# Shaping a minibinder against a death-on-curing family toxin

The surface covered by this binder was a largely helical patch near the C-terminus of a type II toxin-antitoxin system death-on-curing family toxin from Meiothermus sp. Leucine, isoleucine and phenylalanine side chains formed its hydrophobic center, and polar and acidic residues lined its rim.

Target sequence: MPSPNSKEKYWYRYRGYQYPTVAYVEILHEAVIKEAGGLPGIKDQGLLDSAMHAPVRAVGGEDLYPTFFAKVAALGYFIARNHPFADGNKRTSFAVMADVLEKNGYYLQWEVSTATLIMPLLAAGHLEISGLRFALLHGCDLDTADDSL

Starting binder, 71 residues: SKYFSFRSSSRSPSEALFELFFLGQKIARKVSSPEERRELFREFSREARARFPGNPALDEVIEQLRRIVLG

Modelled complex:
Amino acid sequence: MPSPNSKEKYWYRYRGYQYPTVAYVEILHEAVIKEAGGLPGIKDQGLLDSAMHAPVRAVGGEDLYPTFFAKVAALGYFIARNHPFADGNKRTSFAVMADVLEKNGYYLQWEVSTATLIMPLLAAGHLEISGLRFALLHGCDLDTADDSL
Amino acid sequence: SKYFSFRSSSRSPSEALFELFFLGQKIARKVSSPEERRELFREFSREARARFPGNPALDEVIEQLRRIVLG
């Protein structure tokens, strides 16, 4: 558990990478609503907390999502699927994935057609985390067969 | 198939379907003839339906490639 004086307000480090806090994604969501419209606010705080915990979630001392791209995929997946916000869950999911990748030195270059396909599939429950990880690797021009990523 | 004759080596159904989709996108950037683009889409649709029957993403993936290739 980090000490109170060492906690970053918007980003924390875990296993060599940086991940966003609940505070960061709340600000990101406010920007999404300002730009695209919709109802502001958190519909379910527990679902938001659960989604943001995904990068560090562990069972029996082993991370449930073991690689960086799996953790980013889990963040985006649970925001899109769990609907923690009143509106803007798909847009916030996409934005948080892009921001986490960029924070860690990766740049997501999905064509518009790819983003237009993926985000509705996530929201509908038709795309699982492993498929999303595959698409993120592809969008960053990385080897999609590299299990270490 | 002229464009999609090999089997995917992906581990999950979603990975394999998106691997096929990304290959279709890549080929579409190289093929400018309307006749070749129609053939690309016909072959993509046939291979995707044959390989991934009942996949919940299948129809949306096929439609998205149709828009890229024919739209």

Every structure and every effect on binding described here came from computational prediction, and none was measured.

The binder's helix 1 laid F18, F21 and F22 across the hydrophobic center, while helix 3 ran alongside target L117 and L121. Each trial made one or two substitutions in the parent sequence, meaning the best design up to that point. Substitutions were carried forward only when they improved on it.

## 1. Q25I and E60F

Binder Q25, in helix 1, hydrogen-bonded to target S113 and T114, and E60, in helix 3, rested against target L121. Following Q25I and E60F, the binder was predicted to bind much more weakly.

F60 reached target L117, P120 and L121, but I25 only grazed target E111. Binder P56 and Q64 also lost hydrogen bonds to the target. Isoleucine cannot replace glutamine's side-chain hydrogen bonds, and the bulky ring may have displaced helix 3, so either substitution could have been responsible.

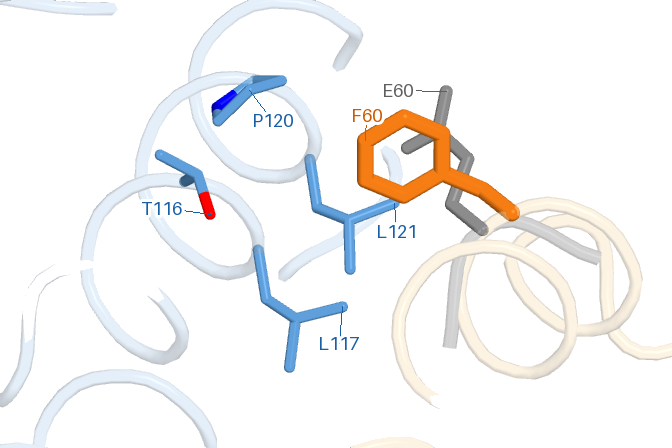
E60F beside target T116, L117, P120 and L121, with the old side chain in gray, the new one in orange and target residues in blue. The close-ups each come from a single predicted structure, whose polar contacts are dashed; only those that persist from model to model count as bonds in the text.

## 2. R29I and P56Q

Binder R29, in helix 1, formed a salt bridge with target E111. The loop residue P56 lay against target H126 and hydrogen-bonded to it through the backbone. In the R29I/P56Q variant, the modelled association was far weaker than in the parent sequence.

The binder could not be placed reliably, leaving no new contacts to interpret. Removing a charge pair and loosening a proline-stiffened loop were both plausible causes.

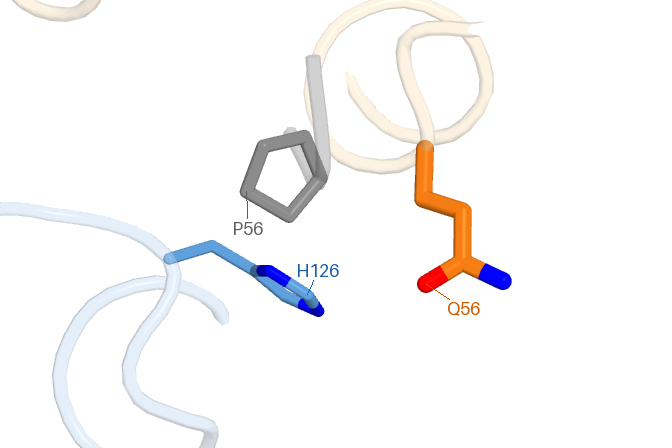
P56Q near target H126.

## 3. F22L

The ring of binder F22, in helix 1, touched target T114, F134, A135 and H138. Introducing F22L sharply lowered predicted binding.

L22 retained only H138. Binder F18 shifted toward target T114 and A135 and away from L121 and L127, and binder S12 lost its hydrogen bond to target S130. In this parent sequence, the smaller side chain apparently left a space that F18 filled at the expense of its own contacts.

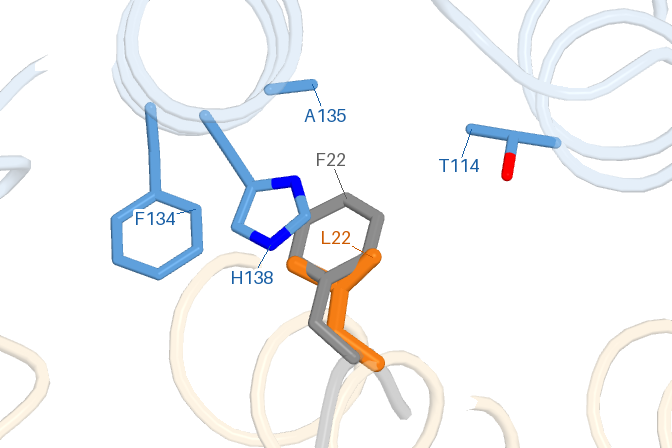
F22L among target T114, F134, A135 and H138.

## 4. R11Y

Binder R11, in the loop before helix 1, formed a salt bridge with target D147. Following R11Y, the binder was expected to bind more weakly.

Y11 leaned on target F134 and hydrogen-bonded to T144. These contacts looked reasonable and did not by themselves explain the decline, although a rigid ring may have suited this loop less well than a flexible chain.

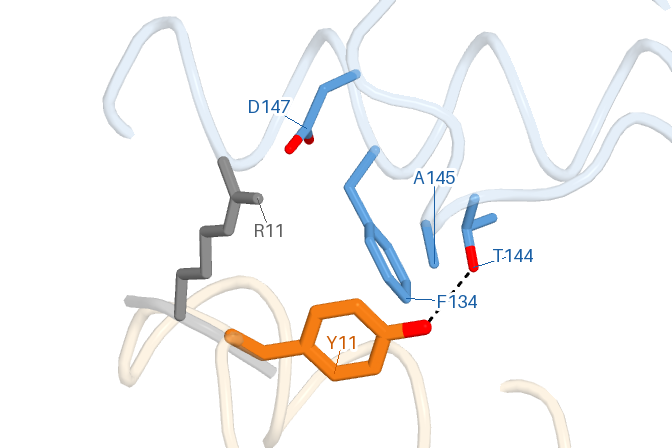
R11Y with target F134, T144, A145 and D147.

## 5. F21L and E60G

Binder F21, in helix 1, covered target L117, while E60 touched target L121. In the F21L/E60G variant, computed binding was much weaker than in the parent sequence.

Both new residues made only faint contact with L117. Binder F18 lost target L121, and Q25 lost its hydrogen bonds to target S113 and T114. Shrinking both side chains probably left the leucines poorly covered, and glycine may also have destabilized helix 3.

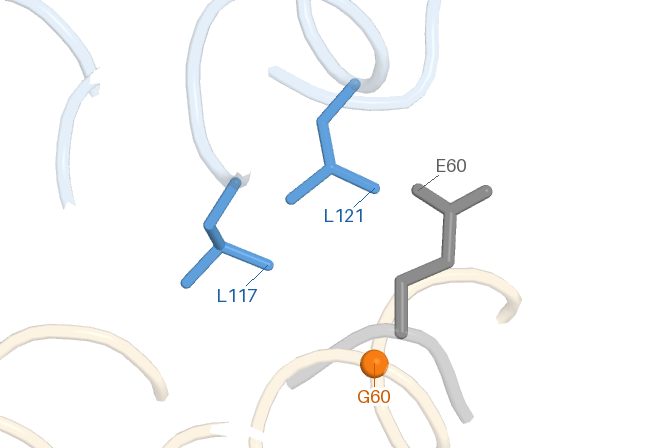
E60G beside target L117 and L121.

## 6. F22H and Q64K

Binder F22 sat among target T114, F134, A135 and H138. Q64, in helix 3, touched target S113 and L117 and hydrogen-bonded to the S113 backbone. Introducing F22H and Q64K greatly reduced predicted binding.

No dependable arrangement of the complex emerged. Histidine brought polarity to a largely hydrophobic site and lysine brought charge next to L117, but their effects could not be separated.

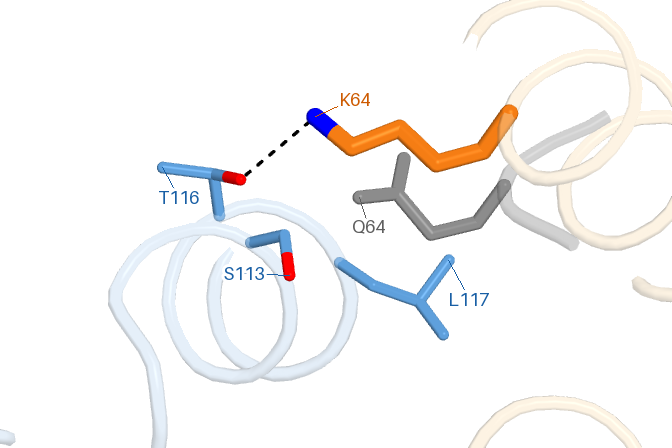
Q64K near target S113, T116 and L117.

## 7. E15S and E19D

In helix 1, binder E15 lay against target S130 and F134, and E19 also touched F134. Following E15S and E19D, the binder was predicted to hold the target far more weakly.

Its position on the target became uncertain. Both replacements were shorter and less favorable to a helix than glutamate, so they may have uncovered F134 or weakened helix 1.

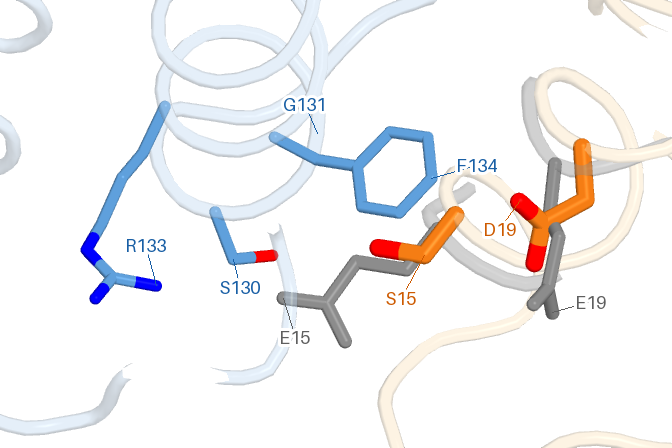
E15S and E19D near target S130, G131, R133 and F134.

## 8. E60S and Q64L

Binder E60 touched target L121, and Q64 contacted target L117 and S113, hydrogen-bonding to the latter's backbone. In the E60S/Q64L variant, the modelled interaction was much weaker than in the parent sequence.

S60 just brushed target L117 and L121. L64 still met S113 and L117 but could not supply the hydrogen bond. That loss may have mattered, as may serine's modest helix preference.

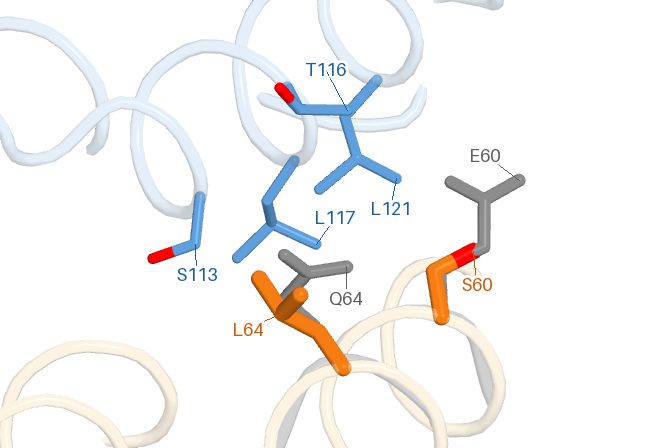
Q64L and E60S with target S113, T116, L117 and L121.

## 9. S14D

Binder S14, near the start of helix 1, hydrogen-bonded to target E128. Introducing S14D raised predicted binding, and this variant became the parent sequence.

D14 nestled against target L127 and hydrogen-bonded to the backbone of E128, while binder Q64 eased away from target S113. An aspartate near a glutamate might seem repulsive, but a carboxylate is a good acceptor for a backbone NH. Aspartate also suits the N-terminal turn of a helix, which may have added to the gain.

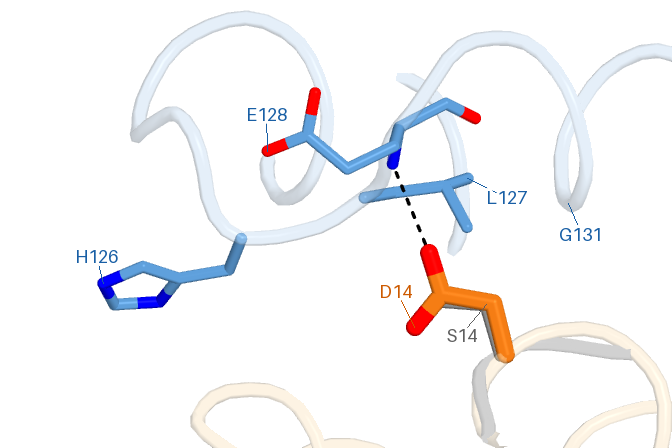
S14D with target H126, L127, E128 and G131.

## 10. F18M and E60A

Binder F18 occupied the center of the interface, touching target L117, I118, L121, L127 and F134, and E60 lay against L121. Following F18M and E60A, the binder was expected to bind more strongly, so both joined D14 in the parent sequence.

M18 kept I118, L127 and F134, and A60 only skimmed L117 and L121. Binder R11 traded its salt bridge with target D147 for contact with F134 and hydrogen bonds to T144. Flexible methionine may have fitted the center more easily, and alanine removed a charge beside the leucines while favoring the helix. Neither was tested alone, so the credit belonged to the pair.

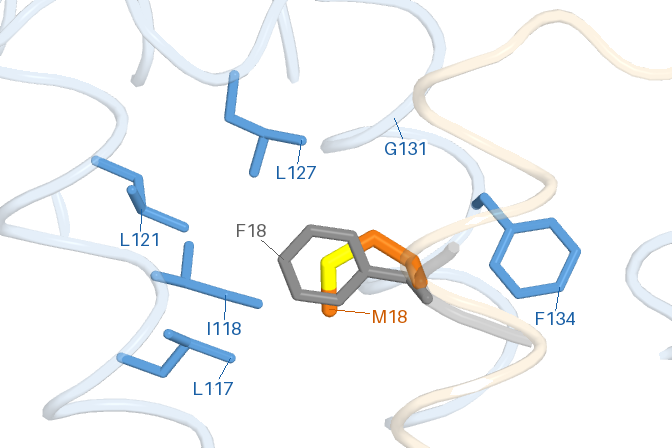
F18M among target L117, I118, L121, L127, G131 and F134.

## 11. E19K

Binder E19 rested on target F134. In the E19K variant, predicted binding was about as strong as in the parent sequence, which was retained.

K19 kept the contact, although binder R11 lost its hold on target F134 and T144. Tolerance of a charge reversal suggested that position 19 contributed mainly through the hydrocarbon portion of a long side chain.

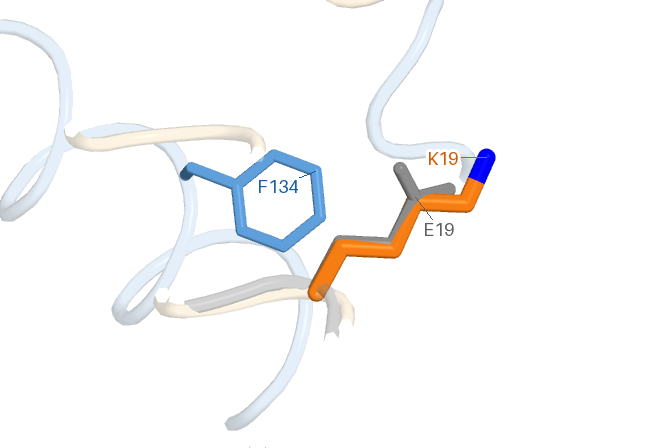
E19K beside target F134.

## 12. R29E and P56F

Binder R29 paired with target E111, and P56 met target H126 through both its ring and its backbone. Introducing R29E and P56F lowered computed binding.

E29 put a negative charge close to E111, and F56 touched H126 without the hydrogen bond. Binder M18 and F21 gained contacts, but R11 lost its hydrogen bonds to target T144 and A57 lost target L121. Repulsion was a likely contributor, though positions 29 and 56 had again changed together.

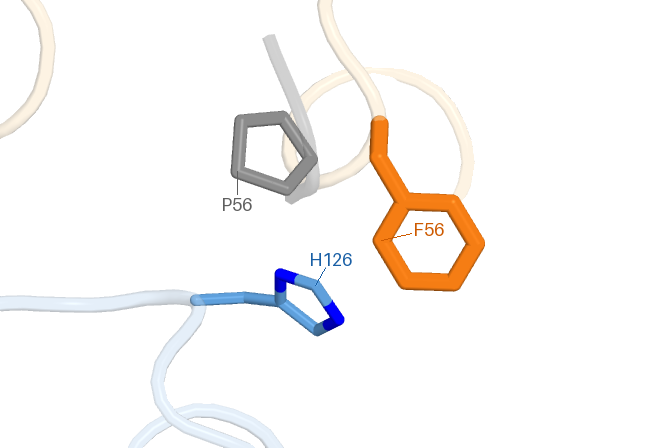
P56F next to target H126.

## 13. R11L

Binder R11 now lay against target F134 and hydrogen-bonded to the side chain and backbone of T144. Following R11L, the binder was predicted to bind about as strongly as before, and the substitution was not kept.

L11 preserved only the F134 contact. As trial 11 had suggested, the hydrogen bonds to T144 seemed dispensable, and this parent sequence apparently needed no charge at position 11.

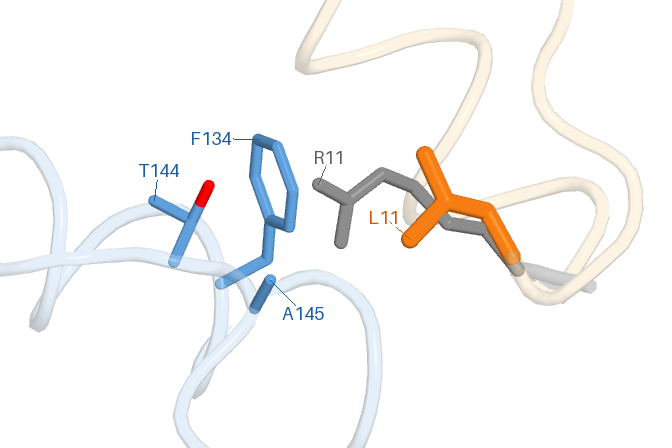
R11L with target F134, T144 and A145.

## 14. F22L

Binder F22 still touched target T114, F134, A135 and H138, but the parent sequence now carried D14, M18 and A60. In this F22L variant, modelled binding was roughly equal to that of the parent sequence, so F22 stayed.

L22 held both F134 and H138, and binder Q25 gained contact with target E111. The rearrangement of trial 3 did not recur, perhaps because position 18 was now methionine or because D14 steadied the helix. The cost of a substitution evidently depended on its surroundings.

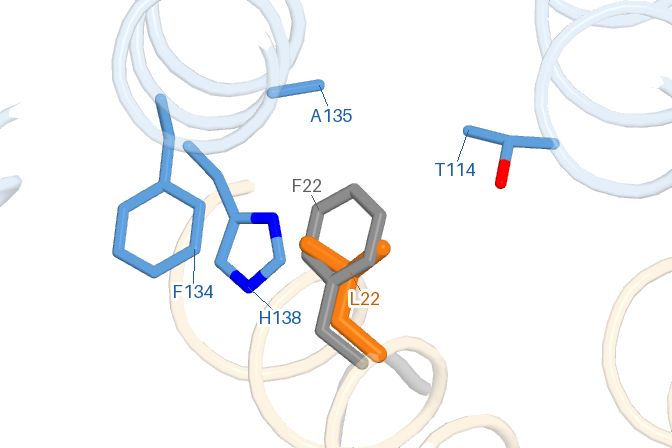
F22L with target T114, F134, A135 and H138.

## 15. F22L and Q25E

Binder F22 spanned the site between target T114 and H138, and Q25 hydrogen-bonded to target S113 and T114. Introducing F22L and Q25E left predicted binding essentially intact, and neither was adopted.

L22 behaved as in trial 14. E25 kept the hydrogen bonds, added one to the T114 backbone and touched target E111, while binder M18 reached target G131. Glutamate thus appeared to substitute adequately as an acceptor, with any benefit perhaps offset by the nearby charge of E111.

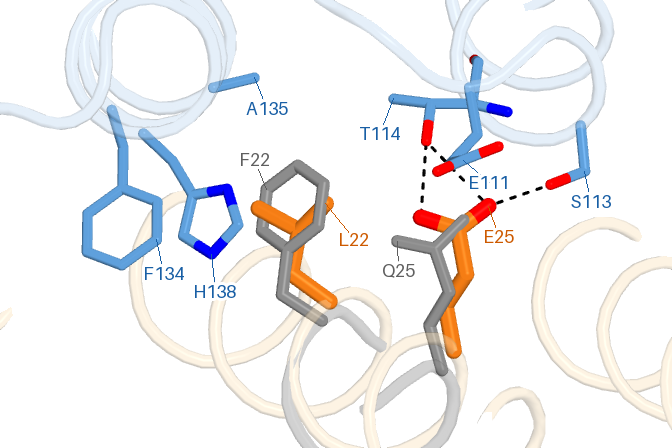
F22L and Q25E with target E111, S113, T114, F134, A135 and H138.

## 16. A57K

Binder A57, in helix 3, sat against target L121. Following A57K, the binder was expected to bind more weakly, and alanine was retained.

K57 reached target L121, H126 and L127 and hydrogen-bonded to the H126 backbone. However, binder S12 and P56 lost their hydrogen bonds to target S130 and H126, respectively, and D14 lost close contact with target E128. The long side chain probably crowded this corner, disturbing more than it added.

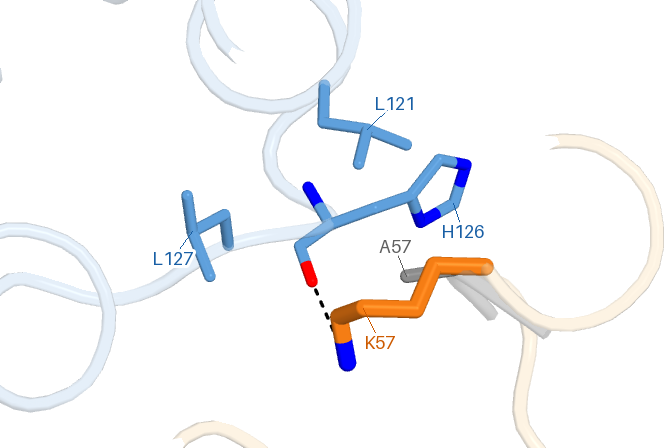
A57K beside target L121, H126 and L127.

## What this target wants from a binder

The best design was the trial 10 variant, carrying S14D, F18M and E60A. It was predicted to bind more strongly than the starting binder, with a confidently modelled interface.

Final sequence: SKYFSFRSSSRSPDEALMELFFLGQKIARKVSSPEERRELFREFSREARARFPGNPALDAVIEQLRRIVLG

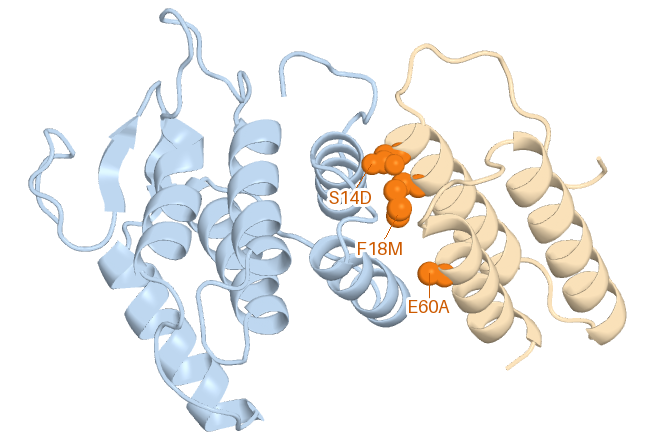
The final complex, with the target in pale blue, the binder in pale orange and the side chains that differ from the start as orange spheres.

At the center, the predictions favored hydrophobic side chains on helix 1: M18 against target I118, L127 and F134, F21 over L117, and F22 between T114 and H138. Leucine served at position 22 only in the later parent sequence. Beside target L121, they favored alanine at binder position 57 and, together with M18, at position 60.

At the rim, they favored aspartate at binder position 14 for the target's E128 backbone, and glutamine or glutamate at 25 for S113 and T114. The best design also kept binder R29 opposite target E111, P56 against H126, Q64 at the S113 backbone and long side chains at 15 and 19 over F134, although the evidence for these came from paired substitutions. Position 11 tolerated leucine, and position 19 lysine.

The predictions argued against lysine at 57 and tyrosine at 11. Less conclusively, they disfavored histidine at 22, glycine, serine or phenylalanine at 60, an acid at 29, and hydrophobic replacements for the hydrogen-bonding glutamines at 25 and 64.